# Changing a minibinder against prefoldin subunit 2

The target was prefoldin subunit 2 from Oikopleura dioica.

Target sequence: MSGQPGKEEIIQHFQLLCNQQRQLQTKLAEIRMERGEHDIVAETLKNVPAERKCWRLVGGVLTERKVSEVLPALENQVTGLANVMSSLEQQMNIKAKDITNYREKHQIMIKGQAPAGANPSAKKQNAGVLVQ

Starting minibinder: SREEAARRLRELIEAIESGSASPEYIKREGMEILREAGIKLPNFLSVKLLLILIQVYEDILAEEEEQ

The predicted pose of the binder on its target:
Amino acid sequence: MSGQPGKEEIIQHFQLLCNQQRQLQTKLAEIRMERGEHDIVAETLKNVPAERKCWRLVGGVLTERKVSEVLPALENQVTGLANVMSSLEQQMNIKAKDITNYREKHQIMIKGQAPAGANPSAKKQNAGVLVQ
Amino acid sequence: SREEAARRLRELIEAIESGSASPEYIKREGMEILREAGIKLPNFLSVKLLLILIQVYEDILAEEEEQ
Repeated sequence: MSGQPGKEEIIQHFQLLCNQQRQLQTKLAEIRMERGEHDIVAETLKNVPAERKCWRLVGGVLTERKVSEVLPALENQVTGLANVMSSLEQQMNIKAKDITNYREKHQIMIKGQAPAGANPSAKKQNAGVLVQ
Repeated sequence: SREEAARRLRELIEAIESGSASPEYIKREGMEILREAGIKLPNFLSVKLLLILIQVYEDILAEEEEQ
């Protein structure tokens, strides 16, 4: 009696997992774009003498700096963004497995898609949960 | 021309320093000037990063004029 969710709770939790996956996908795309922008600027600065001045916008404040200061900061940001991307990719893998396991556990069918863990005998014994 | 681009970048820099240039204007004008100078940049480049390039390229293009 306790510990087994109803169909409504199963659908809600599946939708939560899918929403979390979409959020991760959006964030990864944003980080990928941000890294690309920083890469372009960093590559440009590599071809410029270190003593040249350039601006840096920090917290809405425009500050005059030198290339020798800005380039390492950009490279550190690229490294940091790459680390964030790796973490998000790992979270994406985990979330994808969570979604697949949850679909198989509750025999959730998505309209127009084959059931996860398609075992005809199991399906005959248990009604699956349909999610649109 | 690259000489024209250097002059236009100096004018844009003055507008930025005086606070008379909006972020939208900086993005549009800066990208146009650099494109006319033959510098290809993605349209999605942020204003934060473009500001770095504006000053750097003004120096580069001005140096080319002196040679």

All structures and outcomes here are computer predictions, and none has been tested experimentally.

## L51→F + I54→S

Introducing L51→F + I54→S into the binder was predicted to weaken binding sharply. In the binder's third helix, L51 had rested against target W55, while I54 only grazed it. The variant could not be placed reliably on the target. A rigid ring at 51 may have crowded the site, or serine may have removed useful nonpolar bulk. The starting sequence remained the working design.

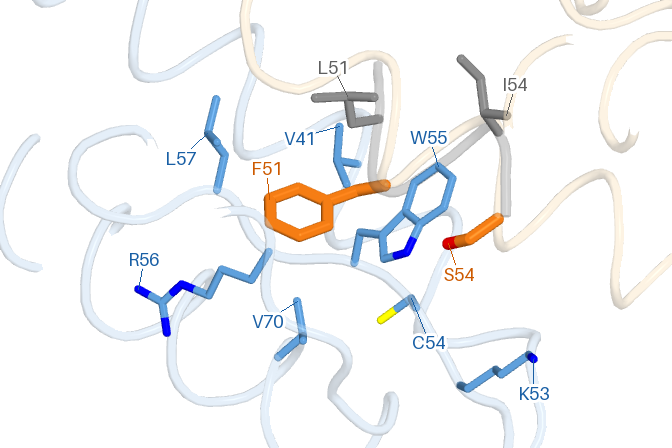
L51→F + I54→S laid onto the earlier pose near target W55 and L57, with old side chains gray, new ones orange and target residues blue. Dashes in these pictures mark polar contacts in a single prediction; a bond that most other predictions lack is treated as absent in the text.

## P42→L + Q55→E

P42→L + Q55→E was likely a major setback and was dropped. Binder P42, in a loop, had touched target I40. Binder Q55 had lain along target strand residues K53, C54 and W55, hydrogen bonding to the W55 backbone. No dependable complex emerged. Glutamate lacks glutamine's hydrogen bond donor and is costly to bury, though losing the loop's proline could also have mattered.

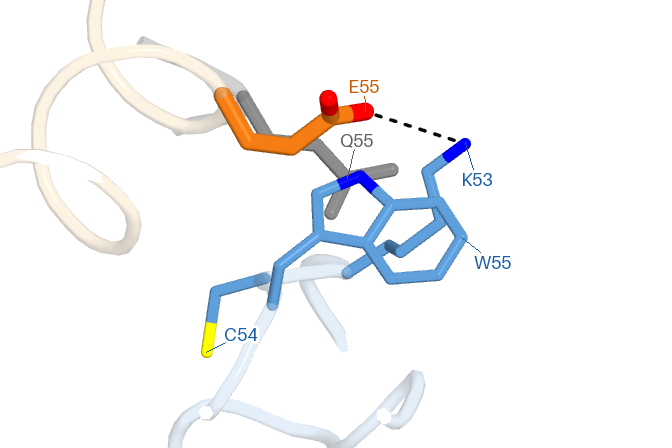
Q55→E beside target K53, C54 and W55.

## I13→T + L49→M + D59→E

The predicted effect of I13→T + L49→M + D59→E on binding was favorable, and this became the working design. Binder M49 kept leucine's contacts with target E37, H38 and V41 and also reached L74. Binder E59, a carbon longer than aspartate, added a salt bridge to its contact with target R52, while T13 still touched target W55.

Elsewhere, binder S46 gained hydrogen bonds to target E37 and Q55 gained one to the target C54 backbone, although V56 left target L45. Longer reach at 49 and 59 plausibly helped, but no single change could be credited.

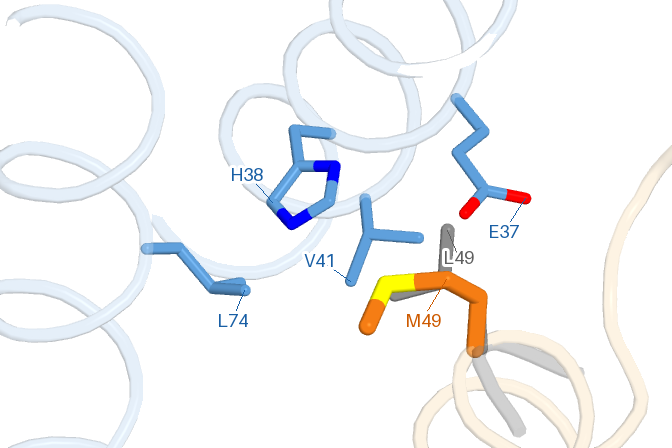
L49→M among target E37, H38, V41 and L74.

## E17→Q + V56→K

For E17→Q + V56→K, modelled binding showed a large loss relative to the working design. Binder E17 had contacted target W55, and V56 had sat against target V48. The variant had no trustworthy placement and was discarded. Lysine may have been a poor match for a nonpolar spot near the target's positively charged R52 and K53.

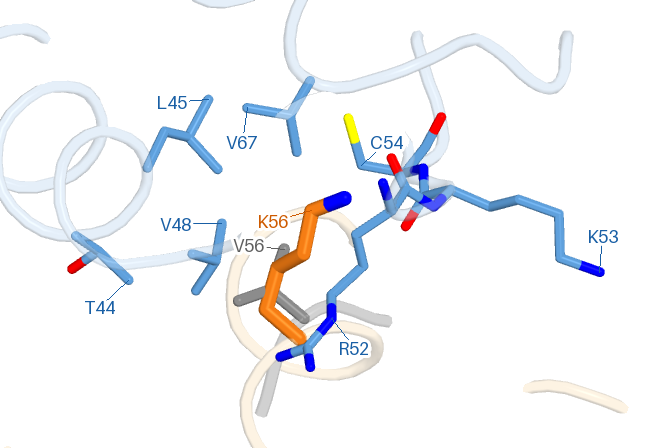
V56→K laid onto the earlier pose, near target L45, V48, R52 and K53.

## M49→A + Y57→F

Against the target, M49→A + Y57→F was predicted to perform worse than the working design, and it was not kept. Binder A49 touched only target E37, giving up H38, V41 and L74. Binder F57 met target T44 just as tyrosine had, so the space left by shortening methionine seemed the likelier cause.

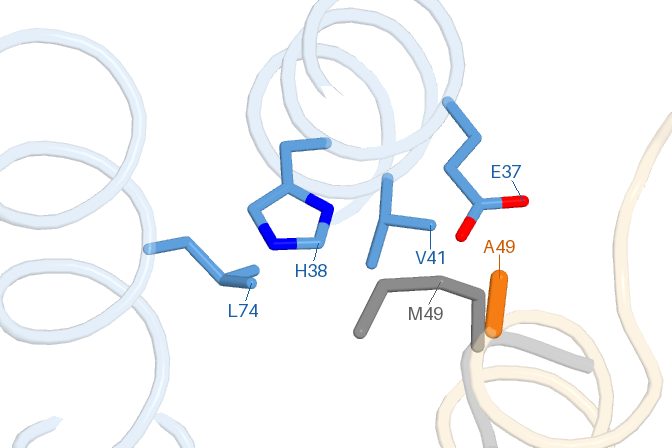
M49→A facing target E37, H38, V41 and L74.

## R10→E + F44→W

With R10→E + F44→W in the binder, binding was expected to improve, and both changes were carried forward. In the binder's loop, F44 had touched only target M33, whereas W44 spread across M33, G36 and E37. Glycine has no side chain, so target G36 probably left room for a broad ring to lie against the helix. Binder position 10 made no lasting target contact in either form, though its charge reversal may have contributed.

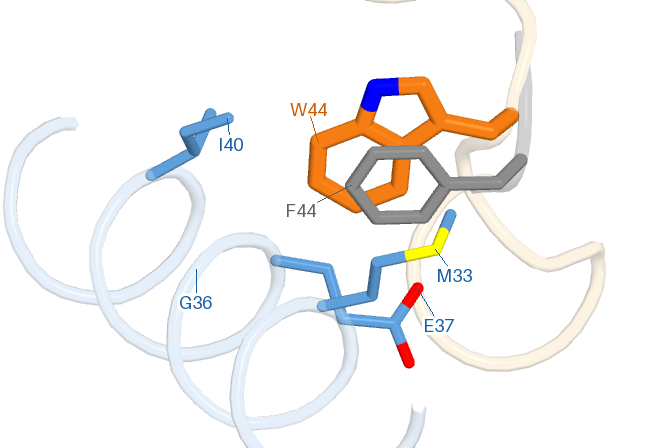
F44→W alongside target M33, G36, E37 and I40.

## L45→F + S46→G + L53→F

L45→F + S46→G + L53→F was likely a severe setback and was set aside. Binder F45 reached beyond target E37 to I40 and V41, and F53 added target I40 to V41 and T44. Binder G46 kept the backbone hydrogen bond to target E37 but lost the one from serine's hydroxyl. That loss, a floppier loop or crowding by the rings may have outweighed the extra contacts.

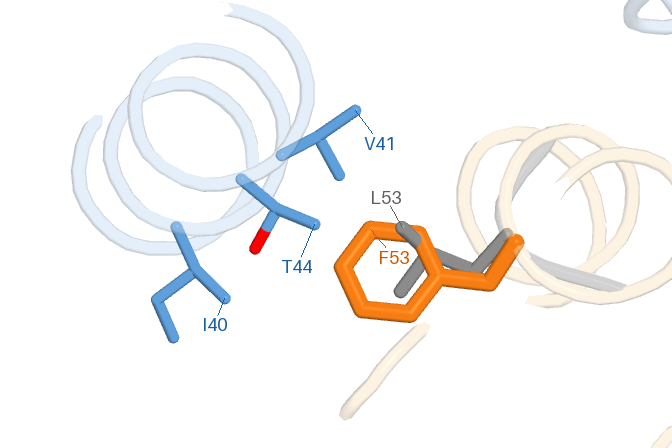
L53→F next to target I40, V41 and T44.

## K48→R + L53→F + Y57→N

The computed effect of K48→R + L53→F + Y57→N was strongly unfavorable, leaving the working design unchanged. Binder K48 had touched target L57, while L53 and Y57 together covered target V41 and T44. The new arrangement was too uncertain to read. Enlarging one side chain while making its neighbor small and polar may have spoiled their fit along the target helix.

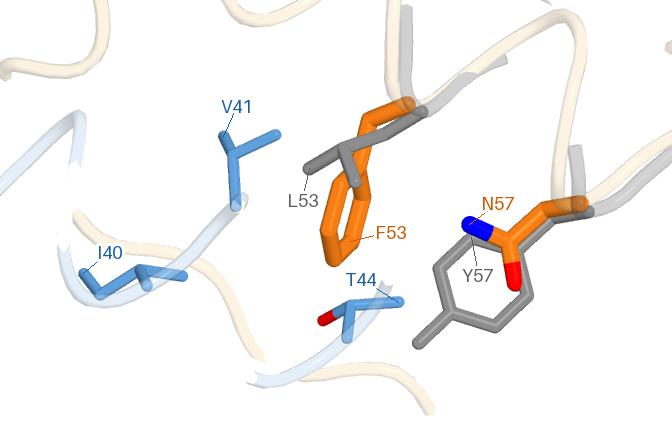
L53→F + Y57→N near target I40, V41 and T44.

## L45→D + E59→R

Predicted binding for L45→D + E59→R fell far below that of the working design, so neither change was kept. Binder L45 had leaned on target E37, and E59 had formed salt bridges with target R52 and K53. No reliable pose was found, but repulsion was a reasonable suspect, since each change put a like charge beside a former partner.

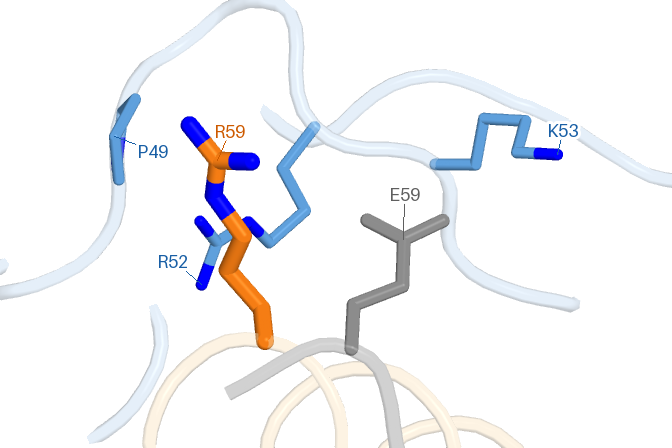
E59→R laid onto the earlier pose, beside target P49, R52 and K53.

## L41→V + P42→F

L41→V + P42→F performed far worse than the working design in the predictions and was dropped. Binder V41 lost leucine's faint contact with target I40. Binder F42 still met that residue, as proline had, and W44 now touched it too. These modest shifts did not explain so large a decline.

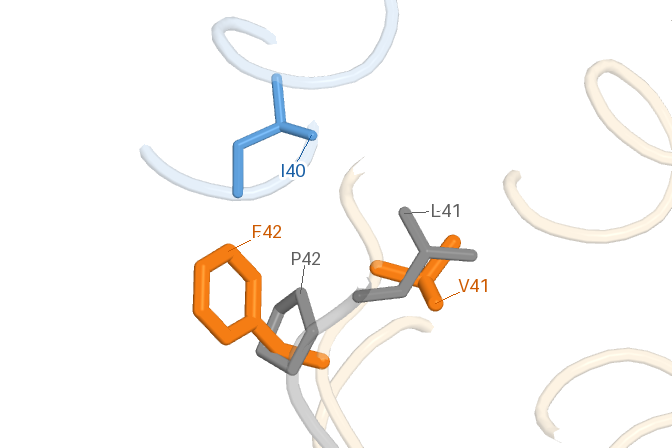
L41→V + P42→F around target I40.

## M49→E + I54→V

Putting M49→E + I54→V into the binder was predicted to weaken binding greatly, and the working design stood. Binder M49 had nestled among target E37, H38, V41 and L74, and I54 had rested on target W55. The variant found no convincing position. Glutamate at 49 would bring a negative charge into a partly nonpolar site beside target E37, a plausible penalty.

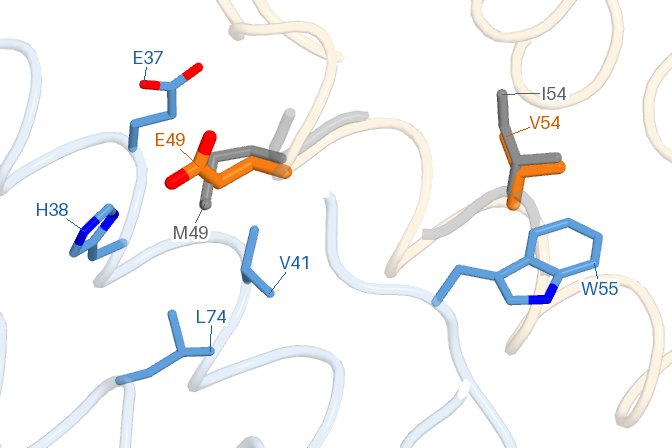
M49→E + I54→V with target E37, H38, V41, W55 and L74.

## E17→P + L41→Y

E17→P + L41→Y was likely an improvement, and it became the working design. Where binder L41 had only brushed target I40, tyrosine settled against it and hydrogen bonded to target T44. A ring tipped with a hydroxyl suits such neighboring nonpolar and polar partners. Binder P17 kept the contact with target W55 while removing a negative charge near target E64. Binder W44 also gained target I40, and I54 slipped off target W55. This variant alone could not separate the two changes.

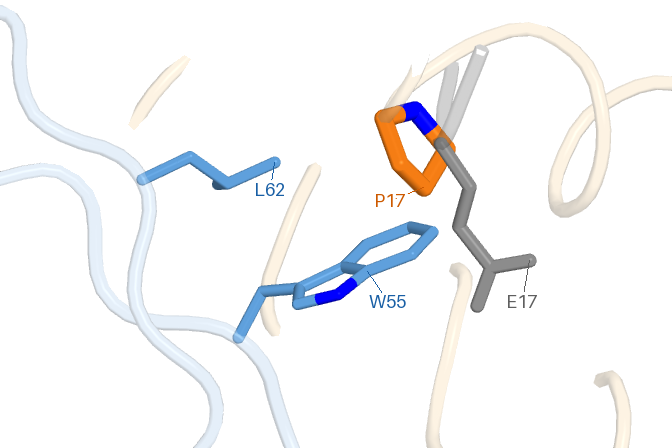
E17→P near target W55 and L62.

## Q55→M + E65→A

The predicted effect of Q55→M + E65→A on binding was about neutral, and the changes were not adopted. Binder M55 still lay along target K53, C54 and W55, but without glutamine's hydrogen bonds to the strand backbone and target E64. Binder position 65 had no persistent contact either way. Methionine's nonpolar packing apparently made up for the missing bonds.

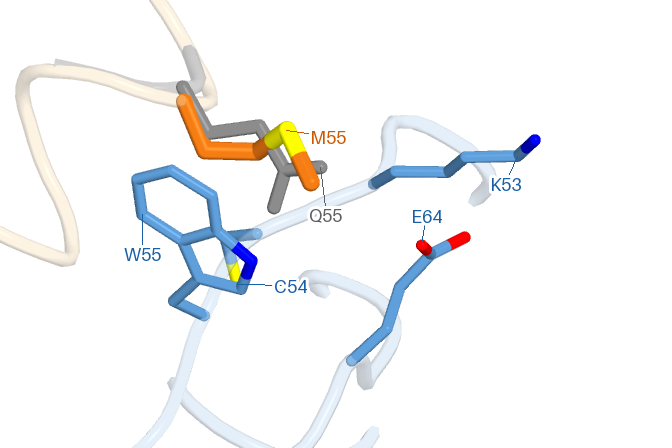
Q55→M beside target K53, C54, W55 and E64.

## Y41→F + Q55→E

For Y41→F + Q55→E, the computed result was a steep loss of binding, and the variant was discarded. It gave no credible complex. Phenylalanine lacked the hydroxyl that had bonded to target T44, and glutamate put a negative charge where glutamine had bonded to target E64 and the strand backbone. Both variants containing Q55→E fared badly while methionine was tolerated, suggesting trouble with the charge, although it was never tested alone.

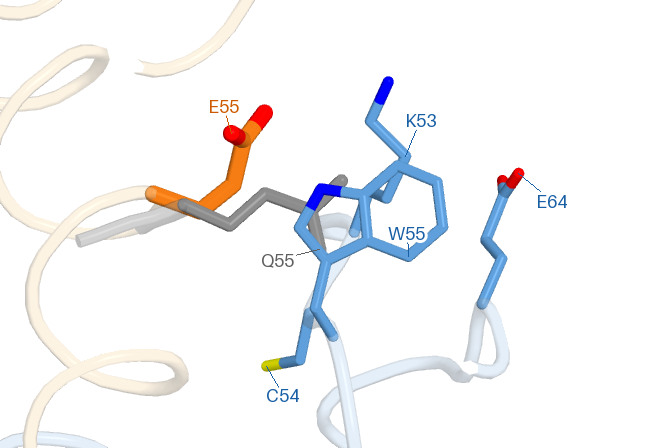
Q55→E with target K53, C54, W55 and E64.

## Y41→V + K48→R + E63→L

Against the target, Y41→V + K48→R + E63→L was expected to do far worse than the working design and was not kept. Binder V41 lost target I40 and T44, and L63 traded a salt bridge with target R52 for packing against P49 and R52. Binder R48, like lysine, merely skimmed target L57.

Binder I16 gained target L62, but P42 left target I40, L51 left target W55, and Q55 lost its bond to the target C54 backbone. Removing anchors at 41 and 63 may have loosened the interface between them.

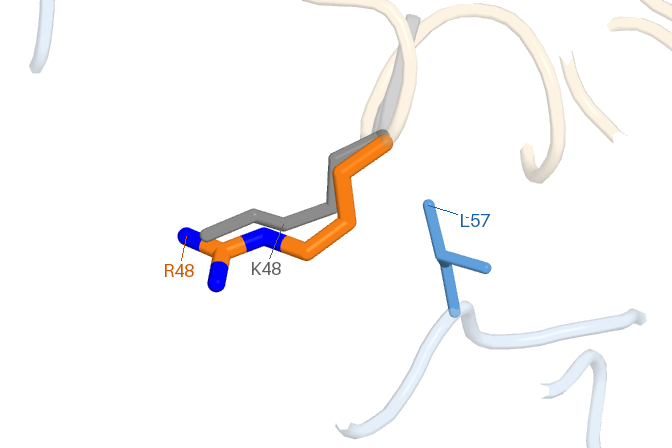
K48→R next to target L57.

## E3→A + P17→E

With E3→A + P17→E introduced, predicted binding stayed about the same, so the working design was retained. Binder position 3 had no stable target contact before or after. Binder E17 touched target W55 as proline had, and I54 regained that residue. Since restoring glutamate cost little, the earlier gain from E17→P + L41→Y probably came mostly from the tyrosine.

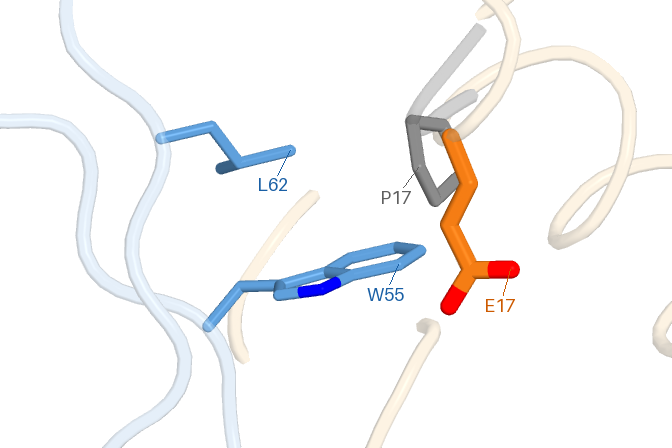
P17→E near target W55 and L62.

## Y41→L + W44→F

Y41→L + W44→F was likely a large setback and was rejected. Both changes restored starting residues: binder L41 no longer held target I40 or T44, and F44 kept target M33 and E37 but lost G36 and I40. Contacts shifted farther away too, with binder T13 and L51 leaving target W55, while I16 and I52 gained target L62 and V70, respectively. The result supported the value of the two loop aromatics as a pair.

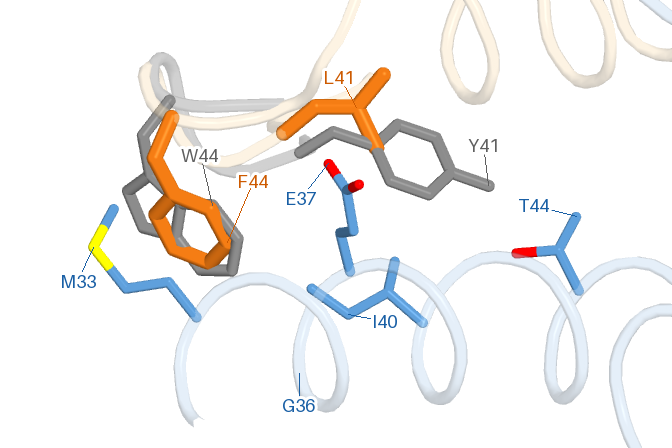
Y41→L + W44→F along target M33, G36, E37, I40 and T44.

## S46→D + M49→S + E59→Q

The modelled effect of S46→D + M49→S + E59→Q was highly unfavorable, and none was carried forward. Binder D46 kept its backbone bond to target E37 but replaced serine's side chain bond with a like charge. Binder S49 hydrogen bonded to target E37 yet lost H38, V41 and L74. Binder Q59 exchanged the target R52 salt bridge for a bond to the K53 backbone, and Q55 lost its bond to target E64. The new hydrogen bonds apparently could not offset repulsion and lost packing.

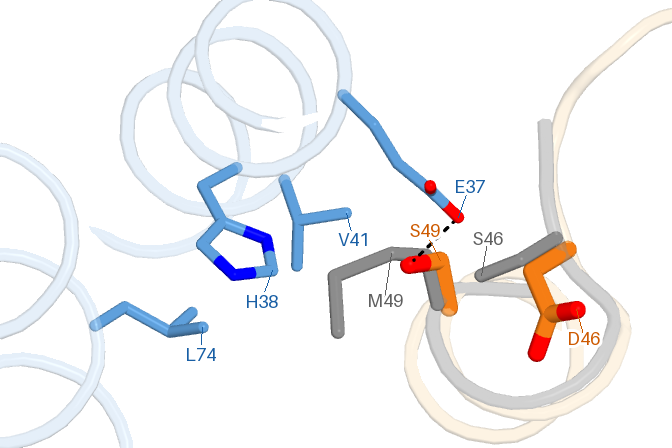
S46→D + M49→S near target E37, H38, V41 and L74.

## L51→M + E63→Q

Predicted binding for L51→M + E63→Q showed a heavy loss relative to the working design, which stayed in place. Binder M51 kept target L57 but lost W55, and Q63 gave up the target R52 salt bridge to bond with the N47 backbone. Binder E58 took up a salt bridge with target R52, but Y41 and Q55 lost their bonds to target T44 and C54, respectively. Such scattered effects suggested that the binder had shifted.

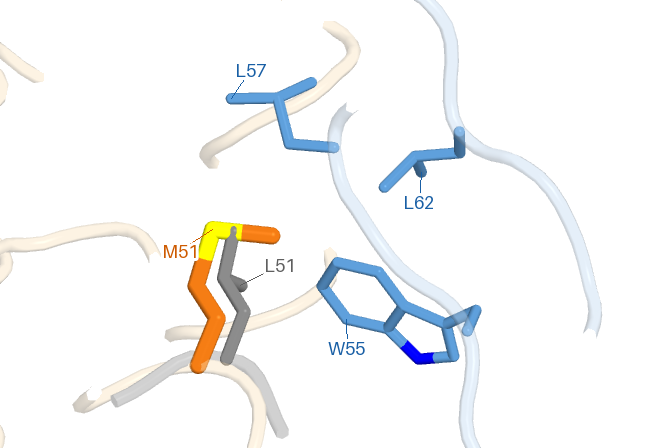
L51→M beside target W55, L57 and L62.

## What this target wants from a binder

The best design overall carried R10→E + I13→T + E17→P + L41→Y + F44→W + L49→M + D59→E. It was predicted to bind far better than the start, with a confidently modelled interface.

Final sequence: SREEAARRLEELTEAIPSGSASPEYIKREGMEILREAGIKYPNWLSVKMLLILIQVYEEILAEEEEQ

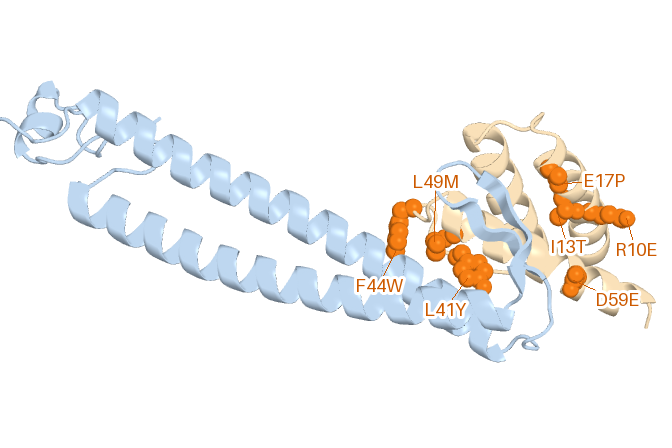
The whole final complex, with the target pale blue, the binder pale orange and side chains that differ from the start as orange spheres.

Along the target helix, the predictions favored large aromatics in the binder's loop: tryptophan at 44 over target M33, G36, E37 and I40, and tyrosine at 41 to cover target I40 and hydrogen bond to T44. They also favored keeping proline at 42 and serine at 46, the partner of target E37, with a long nonpolar methionine at 49 reaching target V41 and L74.

In the binder's third helix, aliphatic L51, I52, L53 and V56 supplied packing across the target's helix, loop and strand, while first-helix positions 13, 16 and 17 helped cover target W55. Binder position 55 did best with an uncharged glutamine or methionine, and 59 and 63 with glutamates facing target R52.

Because changes came in groups, the warnings are inferences. The predictions disfavored negative charge at binder positions 45, 46, 49 and 55, positive charge at 56 and 59, smaller side chains at 41 and 49, and phenylalanine in place of the leucines at 45, 51 and 53.